Our target is a bacterial plasmid stabilization system protein of the RelE/ParE family.

Target sequence: MKQVVFHPLAEKELIDAAIYYEGQEPDLGEKYLAEVGQAVSFIAQYPEAGFIVRGSLRRLTLPKFPYYLLYRVLGNAQIRVLAVAHHKRRPKYWVDRE

Starting antibody Fv, numbered sequentially along each chain: VH: EVQLVQSGPELKKPGASVKVSCKASGYTFTYSRMNWVRQAPGQGLEWMGWILTFPGYPTYADDFKGRFVFSLDTSVSTAYLQISSLKAEDTAVYYCERFVNESNWGQGTLVTVSS VL: DIQVTQSPSSLSASVGDRVTITCITSTDIYSVVNWYQQKPGKVPKLLISGTSNLQPGVPSRFSGSGSGTDFTLTISSLQPEDVATYYCLQVTVRSLTFGQGTKVEIK

Predicted starting complex, target first:
């Protein structure tokens, strides 16, 4: 299983969405974080399960929320989550993230 | 080395409760799942659910929503399975399992429920 | 309820035979299948991860394949030490589901 590290902007996206959902109804932010955690655990165990976007860049859509994880599989047994993106965000708004 | 050590066997009467512990050697901050798996005598493996190490959120298989509660104590790297209102059909070996670099199983905890 | 159907439920074969166990899963876009071996009185042992990835220390006579809903564990030449019950496990982002198991015996 590879270690998963969040890009600072992806971490911010995660936190902002959790705050938004908690404001919509009690515990919804916690459910959102749990769904992200399940997806992160899945890609840590099965890094090649996500859809190839380009090269080493992959994405995995959350089953219960309108978000996807954009991630890169690195050669040092690490996975870097570059975005936690709402599916209606501008396409490829994350292109400058490494 | 990664090890999962479970609490010892339990003999219980119907209606009682039991709490099985699963202590992991070395706690990590990686997103991982601690699985709970049941195996009744002579039967197959049955996934009960998991608990994430962060944020400590449990997910239960449909047949295990209700009397079964997963929890964590991260200060001692230990996961717990609590079963309330025990029934004879709860007699089984209960395993914890975690995939960290490789699949690791606890040794199993036999819970026997008999009148 | 989600079901994973494993076939056959038991089989008996001779040493050296090719053995095939199948696993029919529910549909999921990110589904993979793991295969476990369990001998009497022992904890389960992971043989194949992520459908086809042979685990360290597992003999090369074991292989996994499949996609979609149809998955297979193959033992190319059955050995006496392979007597066990074999389980497939469907892994999705949100759930795990075991097949009912296949008991493998030597004739």
């Amino acid at each position: 299983m590879k270690q998963v590290v969040f890009h600072p902007l992806a971490e911010k996206e995660l936190i902002d969405a959790a705050i938004y959902y908690e404001g919509q109804e009690p515990d919804l932010g916690e459910k959102y974080l749990a769904e992200v955690g399940q997806a992160v655990s899945f890609i840590a165990q099965y890094p090649e399960a996500g859809f190839i976007v380009r090269g080493s860049l992959r994405r995995l859509t959350l089953p219960k929320f309108p978000y996807y994880l954009l991630y890169r599989v690195l050669g040092n047994a690490q996975i870097r989550v570059l975005a936690v993106a709402h599916h209606k965000r501008r396409p490829k708004y994350w292109v400058d993230r490494e | 080395e990664v090890q999962l050590v479970q609490s010892g066997p339990e003999l219980k009467k119907p209606g009682a409760s039991v709490k099985v512990s699963c202590k992991a050697s070395g706690y990590t901050f990686t997103y991982s799942r601690m699985n709970w798996v049941r195996q009744a005598p002579g039967q197959g493996l049955e996934w009960m659910g998991w608990i994430l190490t962060f944020p400590g959120y449990p997910t239960y298989a449909d047949d295990f929503k209700g009397r079964f509660v997963f929890s964590l104590d991260t200060s001692v790297s230990t996961a717990y399975l609590q079963i309330s209102s025990l029934k004879a059909e709860d007699t089984a070996v209960y395993y914890c399992e975690r995939f960290v670099n490789e699949s690791n199983w606890g040794q199993g905890t036999l819970v026997t429920v008999s009148s | 309820d989600i079901q994973v159907t494993q076939s056959p439920s038991s089989l008996s074969a001779s040493v050296g035979d090719r053995v095939t166990i199948t696993c029919i899963t529910s549909t999921d876009i990110y589904s993979v299948v793991n295969w476990y071996q369990q001998k009497p009185g022992k904890v389960p042992k992971l043989l194949i991860s992520g459908t086809s990835n042979l685990q360290p220390g597992v003999p090369s006579r074991f292989s996994g394949s499949g996609s979609g809903t149809d998955f297979t564990l193959t033992i190319s030449s059955l050995q006496p030490e392979d007597v066990a019950t074999y389980y497939c496990l469907q892994v999705t982002v949100r759930s795990l589901t075991f097949g009912q198991g296949t008991k493998v015996e030597i004739k």

Every structure and binding outcome here comes from calculation, not from experiment.

## Step 1: Light-chain T92I

We begin in CDR-L3 with T92I, at a light-chain threonine that only grazes target F42. The mutation is predicted to diminish binding sharply, and the antibody can no longer be placed reliably on the target. So faint a contact hardly explains that; perhaps the threonine hydroxyl helps shape the loop.

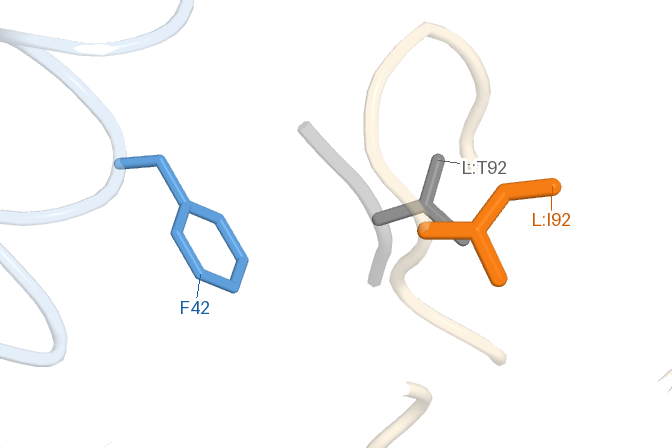
Light-chain T92I is laid onto the earlier pose beside target F42, with the old side chain gray, the new one orange and the target blue. Throughout, dashed lines are the polar contacts of just the one model drawn; the text goes by what most predictions agree on, which may be fewer bonds.

## Step 2: Heavy-chain Y57N

Over in CDR-H2, heavy-chain Y57 rests against target E30 and A34. Y57N is strongly disfavored by the calculation. No convincing complex emerges, probably because a short amide cannot cover the surface that the ring does.

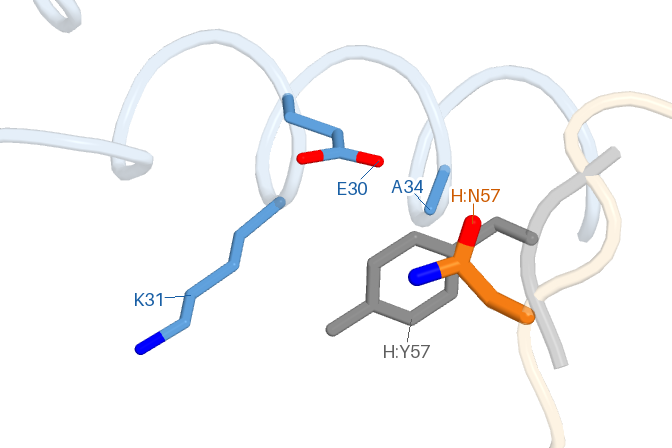
Heavy-chain Y57N is shown with target E30, K31 and A34.

## Step 3: Light-chain Y30I

Light-chain Y30, in CDR-L1, lies against target F42, L60 and T61 and hydrogen-bonds to the T61 backbone. What does Y30I do? It is predicted to be very harmful, leaving the binding mode uncertain. Isoleucine is hydrophobic, but presumably cannot replace the ring's reach or the hydrogen bond.

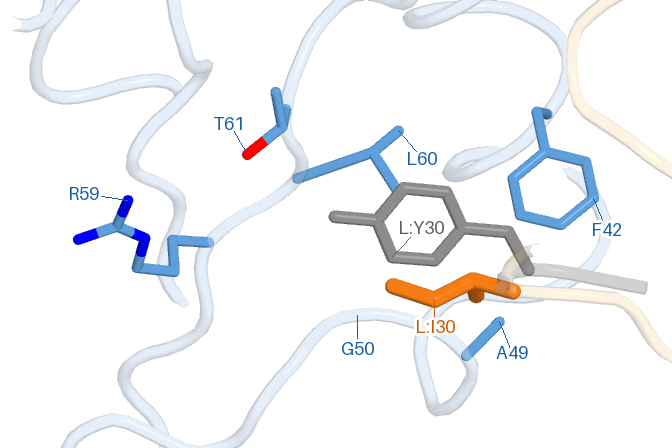
Light-chain Y30I appears among target residues including F42, L60 and T61.

## Step 4: Light-chain Y30F

Now take light-chain Y30F, which keeps the ring that meets target F42, L60 and T61 and removes the hydroxyl. Predicted binding diminishes steeply, and there is no dependable structure to inspect. Since only the hydroxyl differs, its bond to the target backbone is the likely missing piece.

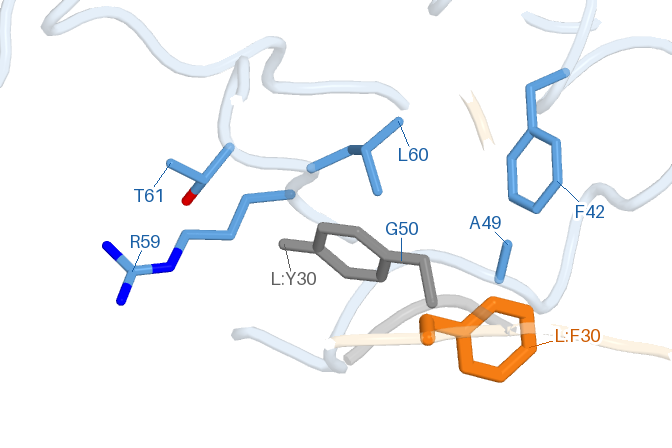
Light-chain Y30F is drawn with target neighbors including F42, L60 and T61.

## Step 5: Heavy-chain F99W

In CDR-H3, heavy-chain F99 leans on target Q45, and F99W enlarges its ring system. The calculation disfavors this heavily and settles on no clear arrangement. The fused rings may simply be too broad for the space.

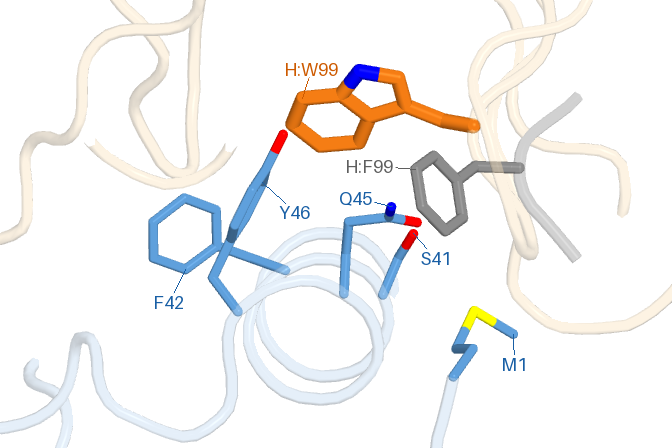
Heavy-chain F99W is shown near target S41, F42, Q45 and Y46.

## Step 6: Heavy-chain N101M

Further along that loop, heavy-chain N101 brushes target M1. N101M is predicted to be highly harmful, with no trustworthy complex. The original contact is too slight to tell us why, though the loop may prefer a small polar residue here.

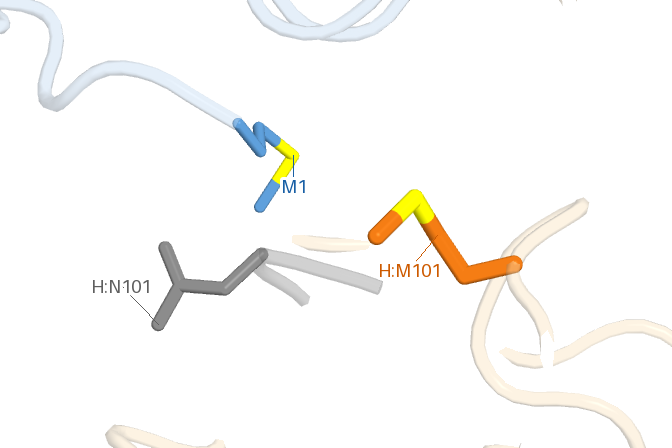
Heavy-chain N101M is laid onto the earlier pose beside target M1.

## Step 7: Light-chain Y30R

We return to light-chain Y30 and its contacts with target F42, L60 and T61, this time with Y30R. The mutation is predicted to diminish binding greatly, and the docking becomes unreliable. Arginine can donate hydrogen bonds, but its flexible, charged side chain probably suits this largely hydrophobic patch poorly. The position seems to need ring and hydroxyl together.

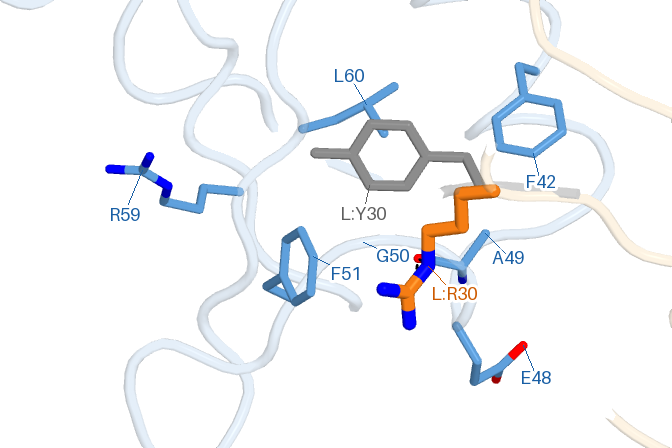
Light-chain Y30R appears with target residues including F42, F51, R59 and L60.

## Step 8: Heavy-chain P55H

Heavy-chain P55, in CDR-H2, sits against A34 on a target helix. P55H is strongly disfavored by the calculation, which cannot position the antibody with any certainty. Histidine is bulkier and lacks proline's backbone constraint, and either difference could spoil the fit.

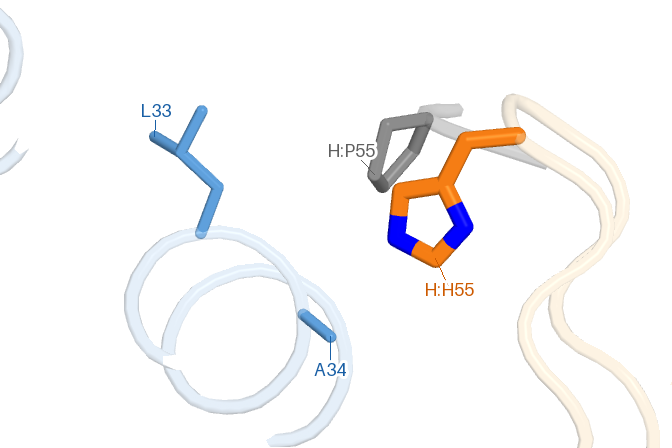
Heavy-chain P55H is shown with target L33 and A34.

## Step 9: Heavy-chain R33T

Next comes R33T in CDR-H1. This heavy-chain arginine hydrogen-bonds to target S41 and the Q38 backbone while pressing against S41 and F42. The mutation is predicted to be severely harmful, and no well-defined complex remains. Threonine is probably far too short to reach the same partners.

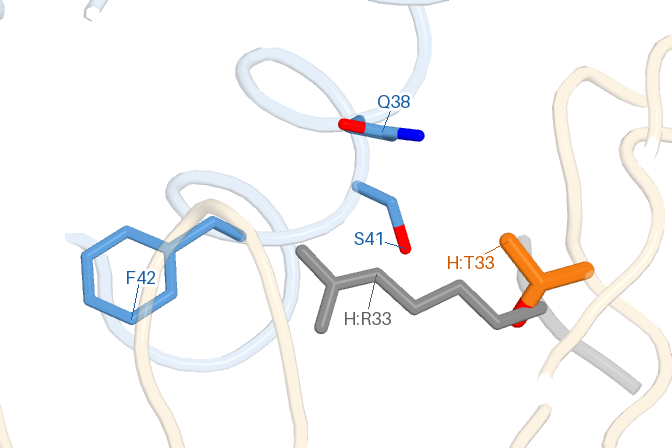
Heavy-chain R33T is drawn with target Q38, S41 and F42.

## Step 10: Light-chain V93Q

Light-chain V93, in CDR-L3, nestles among target A39, F42, L60 and P63. With V93Q, binding is predicted to diminish drastically. We have no reliable view of the new contacts, but those neighbors are all nonpolar, so a longer, polar side chain is likely a poor match.

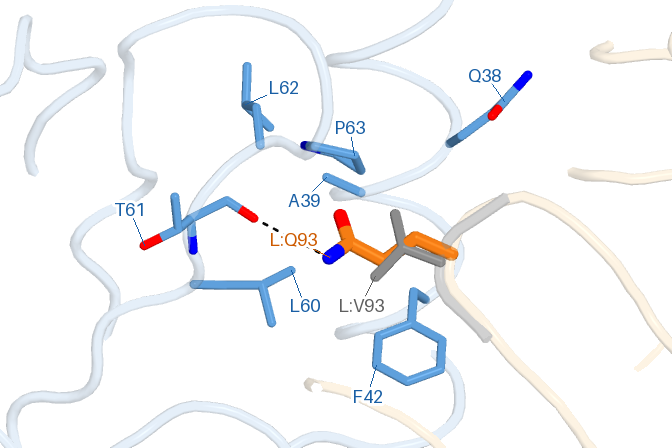
Light-chain V93Q appears among target residues including A39, F42, L60 and P63.

## Step 11: Heavy-chain Y31W

Back in CDR-H1, heavy-chain Y31 touches target F6, G37 and V40. Y31W is predicted to boost binding, and this variant replaces the starting design as the current lead.

The tryptophan keeps the same partners. Elsewhere, heavy-chain P55 gains contact with target L33, and light-chain N34 settles against target Y46. Glycine has no side chain, so target G37 leaves room on the helix surface, which a broader ring plausibly fills better.

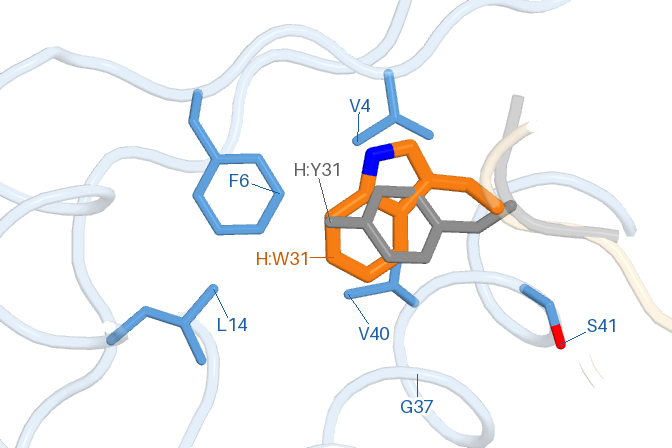
Heavy-chain Y31W is shown with target residues including V4, F6, G37 and V40.

## Step 12: Heavy-chain N101L

In the current lead, heavy-chain N101 has no lasting contact with the target. N101L is disfavored by the calculation. The leucine does lie against target M1, so an added contact need not be an improvement; losing the polar amide may cost more than the contact returns.

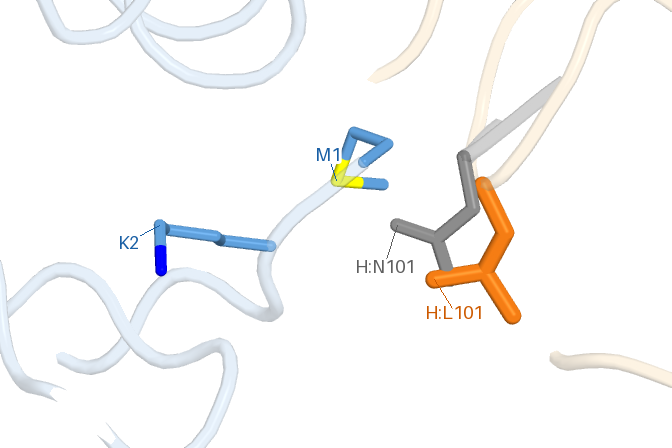
Heavy-chain N101L is drawn beside target M1 and K2.

## Step 13: Heavy-chain N101Y

Suppose that same unengaged heavy-chain asparagine becomes aromatic, through N101Y. This is predicted to be harmful, and the current lead stands.

The tyrosine only skims target M1. Heavy-chain Y57 gains packing with target K31, as does light-chain R94 with target E35, while light-chain N34 loses its packing with target Y46. These mixed shifts give no clear explanation, but every larger, more hydrophobic replacement so far fares worse than asparagine.

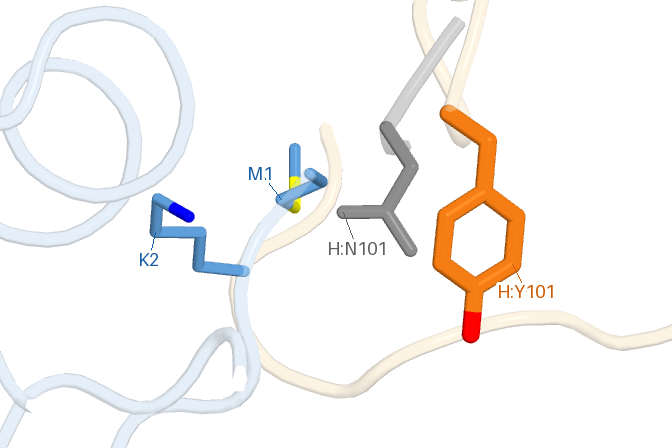
Heavy-chain N101Y is drawn beside target M1 and K2.

## Step 14: Heavy-chain Y57D

Y57D puts an acid where the heavy-chain tyrosine meets target E30 and A34. The calculation disfavors it by a wide margin and finds no credible binding mode. As with asparagine, losing the ring is the likely problem, and repulsion from target E30 may add to it.

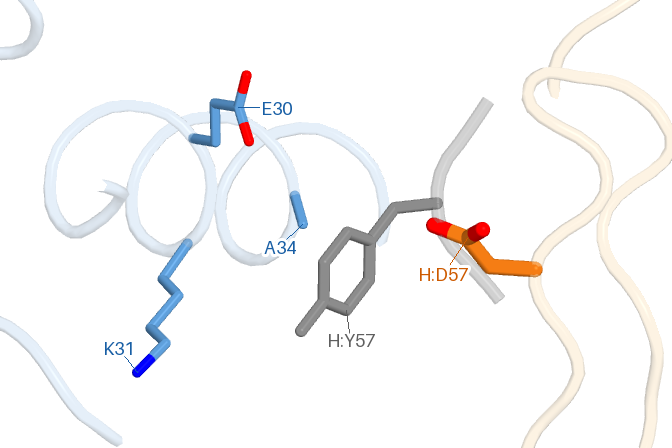
Heavy-chain Y57D is shown with target E30, K31 and A34.

## Step 15: Heavy-chain F29S

Heavy-chain F29, in CDR-H1, makes no consistent contact with the target. F29S is predicted to be helpful and joins Y31W in the current lead. The serine just brushes target Q3, too lightly to account for the gain. Perhaps removing a bulky side chain lets the loop sit differently.

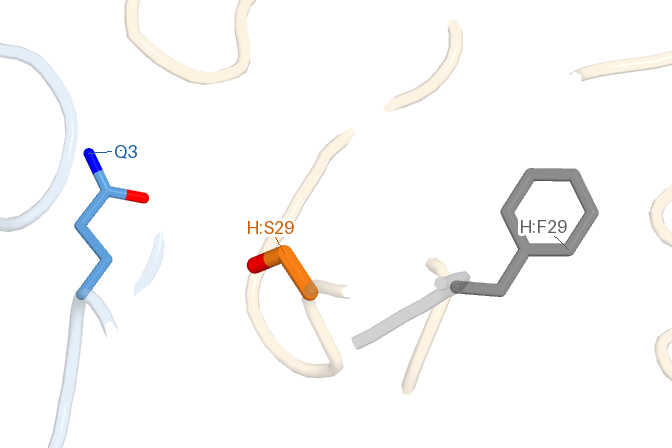
Heavy-chain F29S appears near target Q3, with the old binder laid onto the new pose.

## Step 16: Light-chain L96A

L96A trims a light-chain leucine in CDR-L3 that has no stable partner on the target. The calculation favors it, so we carry it into the current lead.

The alanine has no stable partner either. Heavy-chain R33 regains the packing with target F42 that we saw at the start. Meanwhile, heavy-chain W31 loses a backbone hydrogen bond to target S41, and heavy-chain Y57 loses contact with target E30. The benefit looks indirect, possibly a small change in how the two chains sit on the target.

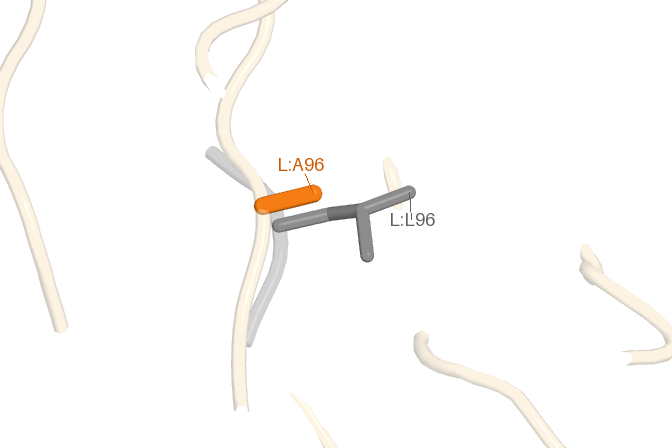
Light-chain L96A is shown with no target residue close enough to draw.

## Step 17: Heavy-chain F99Y

F99Y adds a hydroxyl to the heavy-chain ring beside target Q45. It is predicted to be harmless but of no clear benefit, so the current lead keeps phenylalanine. The tyrosine still meets target Q45, and heavy-chain Y57 recovers contact with target E30. This site apparently has room for a hydroxyl at the ring's tip, though not for tryptophan's breadth.

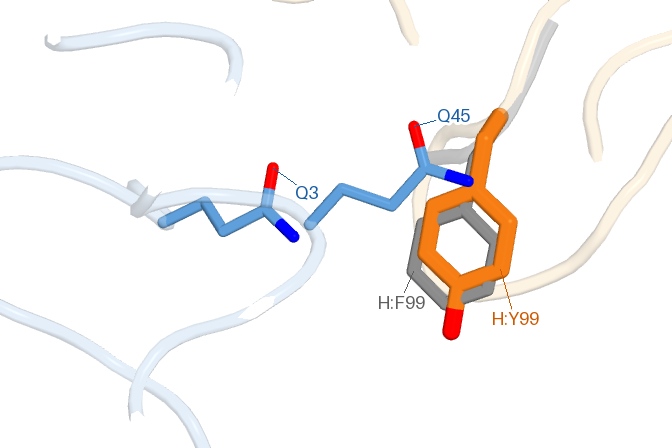
Heavy-chain F99Y is drawn with target Q3 and Q45.

## What this target wants

The best design overall combines heavy-chain Y31W and F29S with light-chain L96A. It is predicted to bind far better than the starting antibody, and its interface is modelled with confidence.

Final sequence: VH: EVQLVQSGPELKKPGASVKVSCKASGYTSTWSRMNWVRQAPGQGLEWMGWILTFPGYPTYADDFKGRFVFSLDTSVSTAYLQISSLKAEDTAVYYCERFVNESNWGQGTLVTVSS VL: DIQVTQSPSSLSASVGDRVTITCITSTDIYSVVNWYQQKPGKVPKLLISGTSNLQPGVPSRFSGSGSGTDFTLTISSLQPEDVATYYCLQVTVRSATFGQGTKVEIK

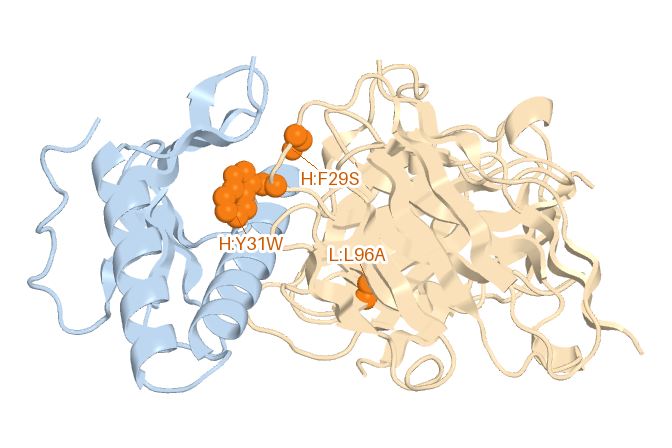
The whole final complex shows the target in pale blue and the binder in pale orange, with side chains that differ from the start as orange spheres.

The predictions favor a heavy chain that covers the target helix running through L33 to Q45. That means a broad aromatic, heavy-chain W31, over target V4, F6, G37 and V40, and a long hydrogen-bond donor, heavy-chain R33, reaching target S41 and the Q38 backbone. Around target A34, they favor the compact heavy-chain P55 and aromatic Y57. Heavy-chain L52 lies nearby, and W50 and T59 hydrogen-bond to target Q38, although no mutation tests those three. Against target Q45, heavy-chain position 99 takes phenylalanine or tyrosine.

On the light chain, the predictions favor a close fit around target F42 and L60. Light-chain Y30 supplies a ring and a bond to the target T61 backbone, while light-chain V93 supplies a small hydrophobic side chain. Untested light-chain contacts complete the picture: I29 meets target F51, V32, N34 and V91 surround target Y46, and R94 forms a salt bridge with target E35.

The calculations argue against short polar residues at heavy-chain 33 and 57, histidine at heavy-chain 55, tryptophan at heavy-chain 99, glutamine at light-chain 93, and losing either the ring or the hydroxyl of light-chain Y30. Positions with little target contact matter too. There, the predictions favor keeping light-chain T92 and heavy-chain N101 small and polar, and trimming heavy-chain 29 to serine and light-chain 96 to alanine.